The starting design, an 80-residue minibinder, finds no reliable position on its target, small ribosomal subunit protein uS19 from Thermococcus kodakarensis. Every structure and outcome here is computed, and none rests on a binding measurement.

Target sequence: MARKKEFRYRGYTLDELLNMSLEEFAKLLPSRQRRSLKRGLSPEQKKLLRKIRLAKKGKYNKPIRTHSRDMIVLPEMVGMTIHVYNGKEFVPVEIKEEMIGHYLGEFAMTRKVVQHGSPGVGATRSSMFVAVK

Starting design: EEIIENGILYFMLRQSDGKTVLVGKAKNEKEFREVYRNMLKIRKRNPKVERAWILKWDEKKEVYKLYSYTFDEVRELLKQ

This is the structural model for those sequences.
């Protein structure tokens, strides 16, 4: 059931987030993600961001593909479809507001799910260490 | 919500520190109930868990879509 409550990230609406510079947005992120953005985007991440911006202007009509699984989902990516490499193939992911601040690769699933670390509760095997979070 | 109808559902648990853990998949209601029971067991052991995320392949749009639920909302899905 969908509620009409407006999305907020750290108290900010999507519109407010879209008006932030990358440096301002980085201050809202967890330490690791914040430090990653402060170091600057890699060449591949910059390439991805350029494609996203061109696509929003209607100047990029190809599927947006990336290997940059460590790219942090930015507010300007919301509503876009990004094809993210999952180790085998590019899988299309629709970017939603709740994904902001997460790594892009978290959403690039294998179509065949391998249930390693499956919550087989009561299992005696050490391979059930789902604690490798 | 059409979350159970077709295709494979991937279940993740979102933790308060911003990490997610893949719990499993389900392609039918029986597997969904099994995964849900496992999600509850993980939540009981890990207080950082705050939400369930369900990722589903949308055949119409040919894209993965994310659905975010509280555990109460997931329980309501299973009652239907």
């Amino acid at each position: 059931m969908a509620r009409k409550k407006e999305f907020r990230y750290r108290g900010y609406t999507l519109d407010e987030l879209l008006n932030m510079s990358l440096e301002e947005f980085a201050k809202l992120l967890p330490s690791r993600q914040r430090r990653s953005l402060k170091r600057g985007l890699s060449p591949e991440q910059k390439k991805l961001l350029r494609k996203i911006r061109l696509a929003k202007k209607g100047k990029y009509n190809k599927p947006i593909r990336t290997h940059s699984r460590d790219m942090i989902v930015l507010p300007e990516m919301v509503g876009m479809t990004i094809h993210v490499y999952n180790g085998k193939e590019f899988v299309p992911v629709e970017i939603k507001e709740e994904m902001i601040g997460h790594y892009l690769g978290e959403f690039a699933m294998t179509r065949k799910v391998v249930q390693h670390g499956s919550p087989g509760v009561g299992a005696t095997r050490s391979s059930m260490f789902v604690a490798v979070k | 919500e059409e979350i159970i109808e077709n295709g494979i559902l991937y279940f993740m648990l979102r933790q308060s520190d911003g990490k997610t853990v893949l719990v499993g998949k389900a392609k039918n209601e029986k597997e969904f109930r099994e995964v849900y029971r496992n999600m509850l067991k993980i939540r009981k052991r890990n207080p950082k868990v705050e939400r369930a995320w369900i990722l589903k392949w949308d055949e119409k749009k040919e894209v993965y879509k994310l659905y975010s639920y509280t555990f109460d909302e997931v329980r309501e899905l299973l009652k239907q």

Each variant is built on and compared with the incumbent, the best design so far.

What happens when L55S puts a small polar side chain in the binder's third strand? Predicted binding is reduced, and the starting design stays. Neither version docks convincingly, so contacts cannot explain the difference.

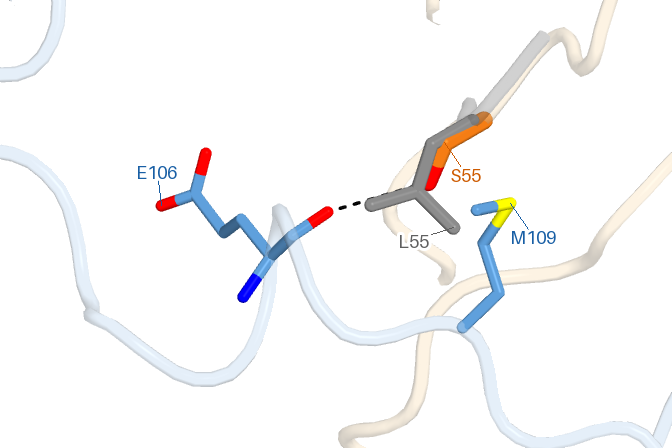
L55S near target Glu106 and Met109, with the old binder laid onto the new pose, the old side chain gray, the new one orange and target residues blue. Dashes in these pictures mark polar contacts in a single prediction; the discussion ignores those that don't recur across predictions.

How does K25M, in the second strand, fare? It comes out ahead in the prediction and becomes the incumbent. The binder now has a defined placement, with its Met25 against target Val113. An uncharged, hydrophobic side chain plausibly suits that valine better than lysine does.

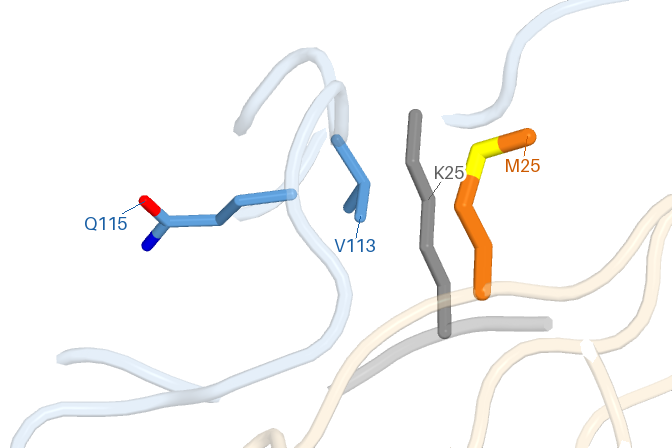
K25M with target Val113 and Gln115.

What do R14P in the first strand and V23S in the second do together? The modelled interface deteriorates, and both are dropped. Binder Arg14 had rested on and hydrogen-bonded to target His102, while binder Val23 grazed target His116; now the placement is uncertain. Proline often disrupts strands, but neither edit can be blamed separately.

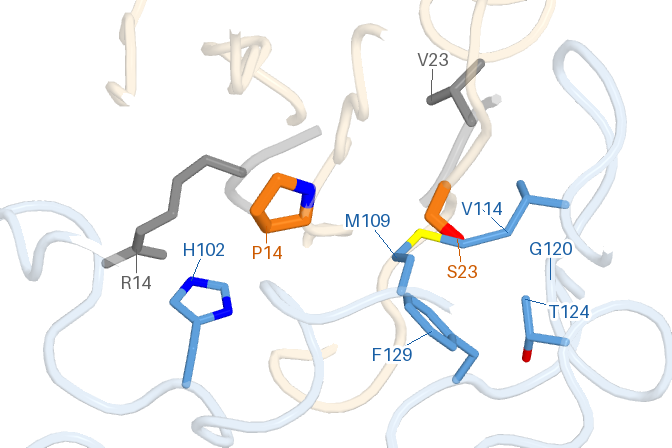
R14P and V23S near target His102, Val114 and Phe129, with the old binder laid onto the new pose.

Does Y64F, which removes a hydroxyl from the fourth strand, matter? Predicted binding is greatly improved, and the edit is kept. Like the tyrosine, binder Phe64 touches target Val91 and forms backbone hydrogen bonds with Pro92 and Glu94, but it also reaches target Val93, Met109 and Arg111. This largely hydrophobic patch probably prefers a ring with no polar tip. As the binder shifts, its Tyr10 gains a hydrogen bond to target Thr110, while its Met12 and Arg14 leave target Met109 and His102.

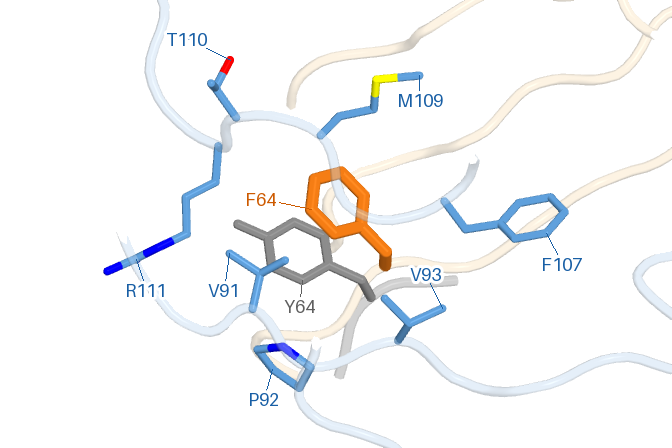
Y64F among target Val91, Val93, Met109 and Arg111.

What comes of pairing M25Q with E29R in the first helix? The modelled interface improves, and both edits carry forward. Binder Gln25 lies against target Val113 as methionine did, and binder Leu55 gains contact with target Met109. Position 29 reverses charge without steadily touching the target in either form. This variant alone cannot divide the credit.

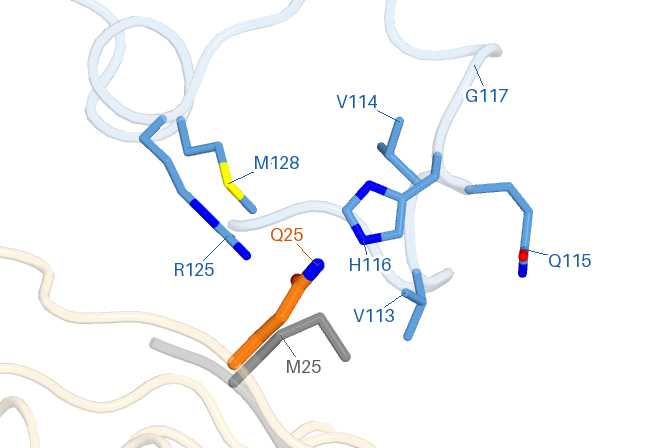
M25Q with target Val113, Val114 and His116.

How does the binder respond to K27E in a loop plus E31Q in the first helix? It falls far behind in the prediction, and the incumbent stands. Binder Lys27 only brushed target Val113, whereas Glu27 forms a salt bridge with target Lys112, hydrogen-bonds to Gln115 and touches Pro119. Binder Gln31 newly skims target Pro119 and Gly120. However, the binder moves, and its Ile8, Tyr10 and Leu55 lose their respective contacts with target Val113, Thr110 and Met109. Those losses may outweigh the new polar pairings.

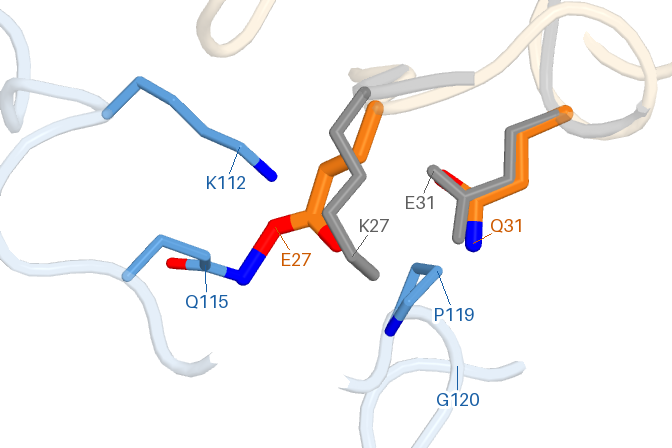
K27E and E31Q with target Lys112, Gln115, Pro119 and Gly120, the old binder superimposed on the new pose.

And K27E by itself? Predicted binding is reduced, so it is set aside. Binder Glu27 now presses on target Val113 with no salt bridge, the pose shifts, and binder Leu55 again leaves target Met109. The smaller setback suggests that E31Q added to the pair's loss.

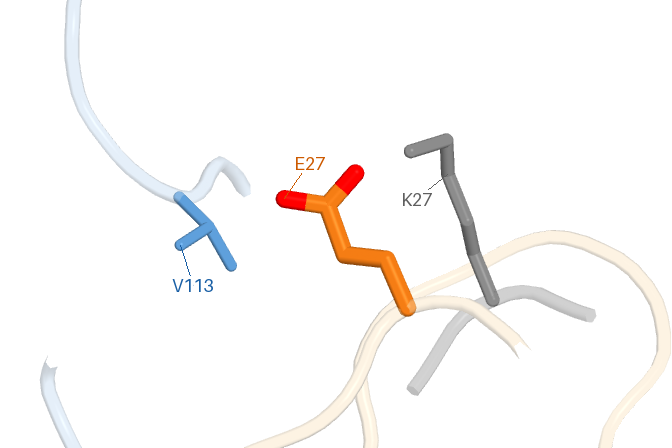
K27E beside target Val113.

What if Q25M restores methionine to the second strand? Predicted binding is essentially unchanged, and Gln25 stays. Binder Met25 keeps target Val113 and adds His116, while contacts elsewhere come and go. Since the two residues perform alike here, E29R probably supplied the earlier gain, although no direct contact explains how.

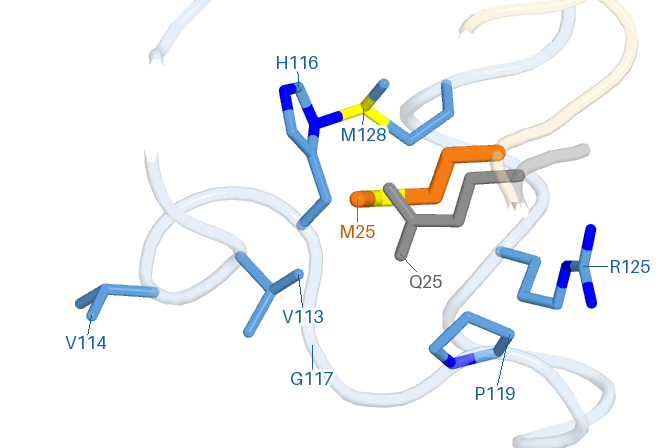
Q25M with target Val113, Val114 and His116.

Where does Q25K, a return to the starting residue, lead? The modelled interface deteriorates sharply, and the edit is discarded. Binder Lys25 still meets target Val113, and even adds packing and a hydrogen bond to the backbone at Val114, so contacts do not account for the drop. Charge might: both neutral residues do better here, and this stretch of target carries Arg111, Lys112 and Arg125.

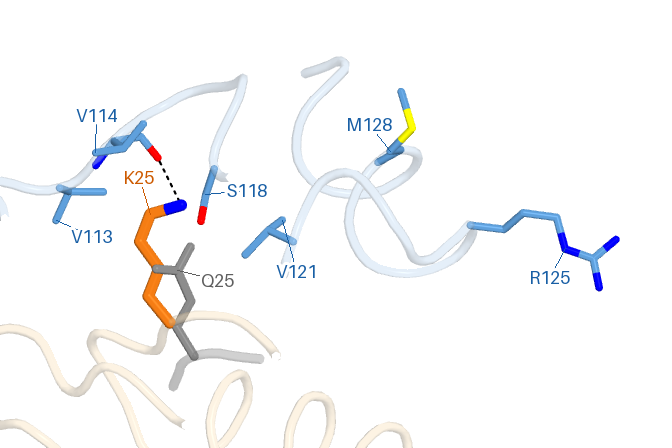
Q25K with target Val113, Val114 and Arg125.

What follows when F64Y returns the hydroxyl to the fourth strand? Predicted binding is greatly reduced, so Phe64 remains. Binder Tyr64 hydrogen-bonds to the target backbone at Met109, Thr110 and Arg111, but gives up Val93. The binder shifts, and its Tyr10 loses a hydrogen bond to target Thr110. Accommodating the hydroxyl seems to cost a better overall fit, consistent with the earlier result at this position.

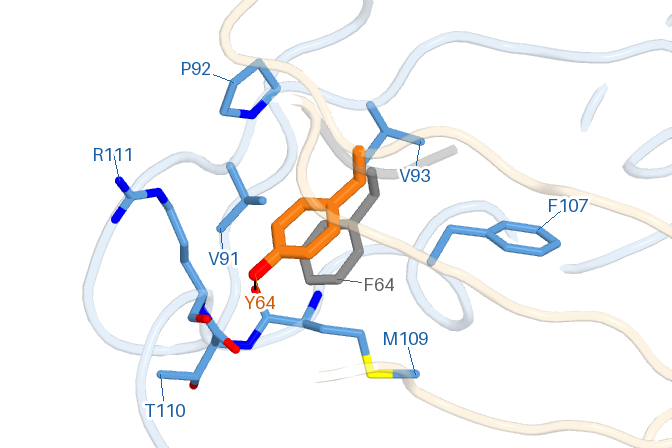
F64Y among target Val91, Val93, Met109, Thr110 and Arg111.

Does K27Y, placing an aromatic ring in the loop, make a difference? It comes out about level in the prediction and is not adopted. Where lysine grazed target Val113, binder Tyr27 lies against target Val113, Val114 and Arg125 and hydrogen-bonds to the backbone of Lys112 and Val114. The pose shifts too, and the richer local contacts bring no net benefit.

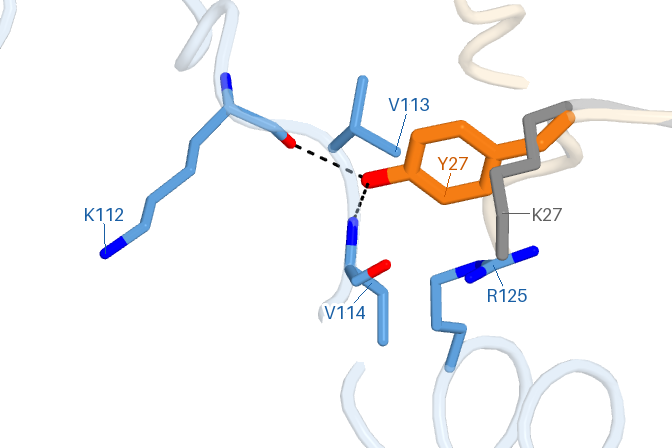
K27Y with target Lys112, Val113, Val114 and Arg125, the old binder superimposed on the new pose.

What is the effect of E62M in the fourth strand? Predicted binding is probably reduced, and Glu62 is retained. Both side chains only skim target Pro92, with methionine also brushing Arg111, so the added hydrophobic surface finds little to cover. Binder Leu55 loses target Met109, but that also happened harmlessly with Q25M, leaving the cause unclear.

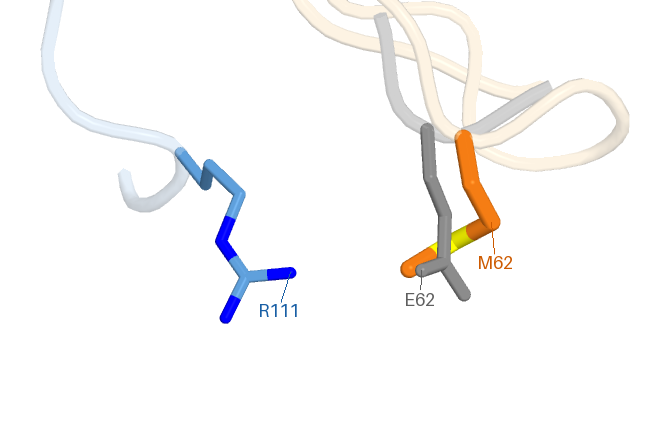
E62M beside target Arg111.

How about S68N, farther along the same strand? This variant comes out behind in the prediction and is dropped. Binder Asn68 rests on target Glu98, which serine hardly reached. Meanwhile binder Ile8 trades target Lys112 and Val113 for Arg111, a rearrangement that may cost more than the local contact returns.

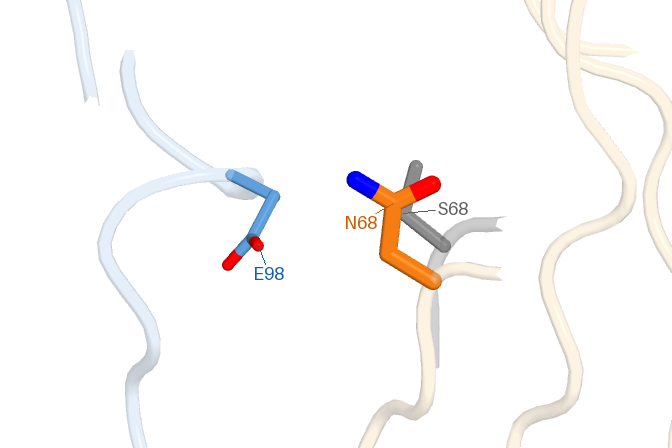
S68N beside target Glu98.

What does V63Y, also in the fourth strand, do? The modelled interface deteriorates severely, and valine stays. Binder Val63 fits against target Pro92, Val93 and Glu94, whereas with tyrosine the binder has no dependable placement. The ring is probably too bulky for a site next to the paired backbones.

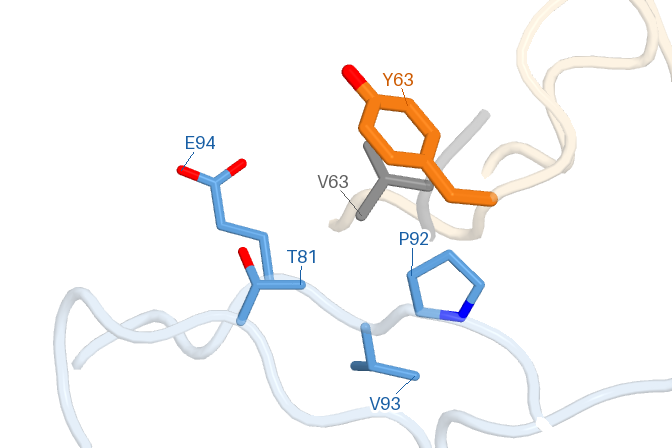
V63Y near target Pro92, Val93 and Glu94.

What happens when Y10F removes a hydroxyl from the first strand? Predicted binding is reduced, and the incumbent holds. Binder Phe10 keeps the contact with target Met109 but cannot make tyrosine's hydrogen bonds to the side chain and backbone of target Thr110. The binder shifts, and its Ile8 leaves target Lys112. Unlike the hydroxyl at position 64, this one appears to secure a favorable pose.

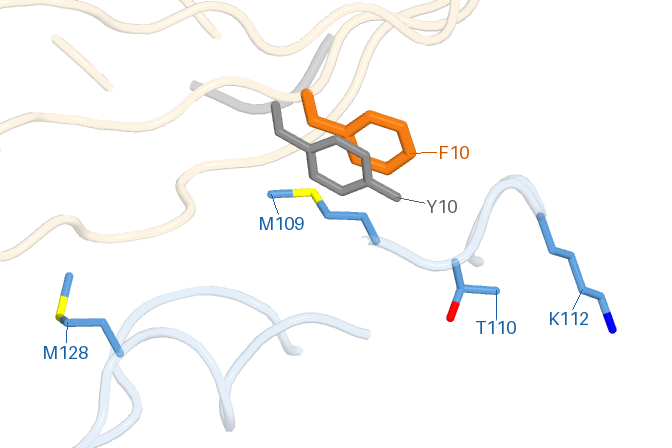
Y10F with target Met109, Thr110, Lys112 and Met128.

The best design overall carries K25Q, E29R and Y64F. It comes out far ahead of the start in the prediction, with moderate confidence in its modelled interface.

Final design: EEIIENGILYFMLRQSDGKTVLVGQAKNRKEFREVYRNMLKIRKRNPKVERAWILKWDEKKEVFKLYSYTFDEVRELLKQ

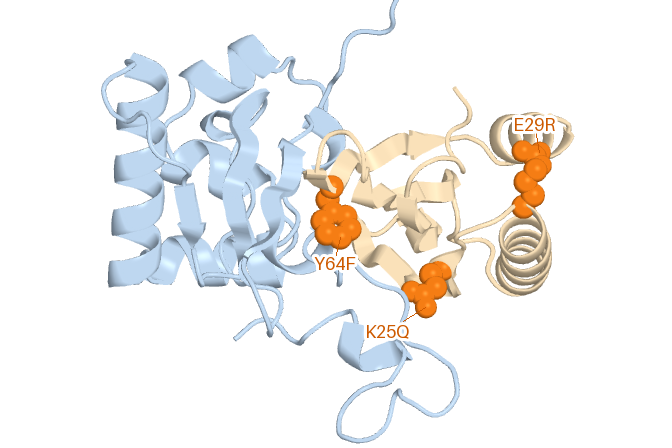
The whole final complex, with the target pale blue, the binder pale orange and side chains that differ from the start as orange spheres.

The predictions favor a binder whose fourth strand pairs with the target backbone at Pro92 and Glu94. That strand does best with a compact valine at 63 and a phenylalanine at 64, the ring lying against target Val91, Val93 and Met109. At binder position 10 they favor tyrosine, whose ring meets target Met109 while its hydroxyl bonds to Thr110. Position 25, against target Val113, prefers neutral glutamine or methionine, and arginine at 29 probably helps without a steady contact.

Mostly hydrophobic binder residues complete the modelled interface: Ile8 on target Lys112 and Val113, Leu22 on Met109 and Phe129, Trp53 on Glu98, His102 and Phe107, Leu55 on Phe107 and Met109, Trp57 on Pro92 and Arg111, and Leu66 on Met99. Binder Thr20 adds a hydrogen bond to target Glu106. Of these binder positions only 55 is varied, so the others' preferences are untested.

The predictions disfavor lysine at binder position 25 and tyrosine at 63 or 64 most strongly among single edits, and also phenylalanine at 10, glutamate at 27, serine at 55 and asparagine at 68. They tend to favor preserving the central packing over adding hydrogen bonds or salt bridges that pull the binder out of place.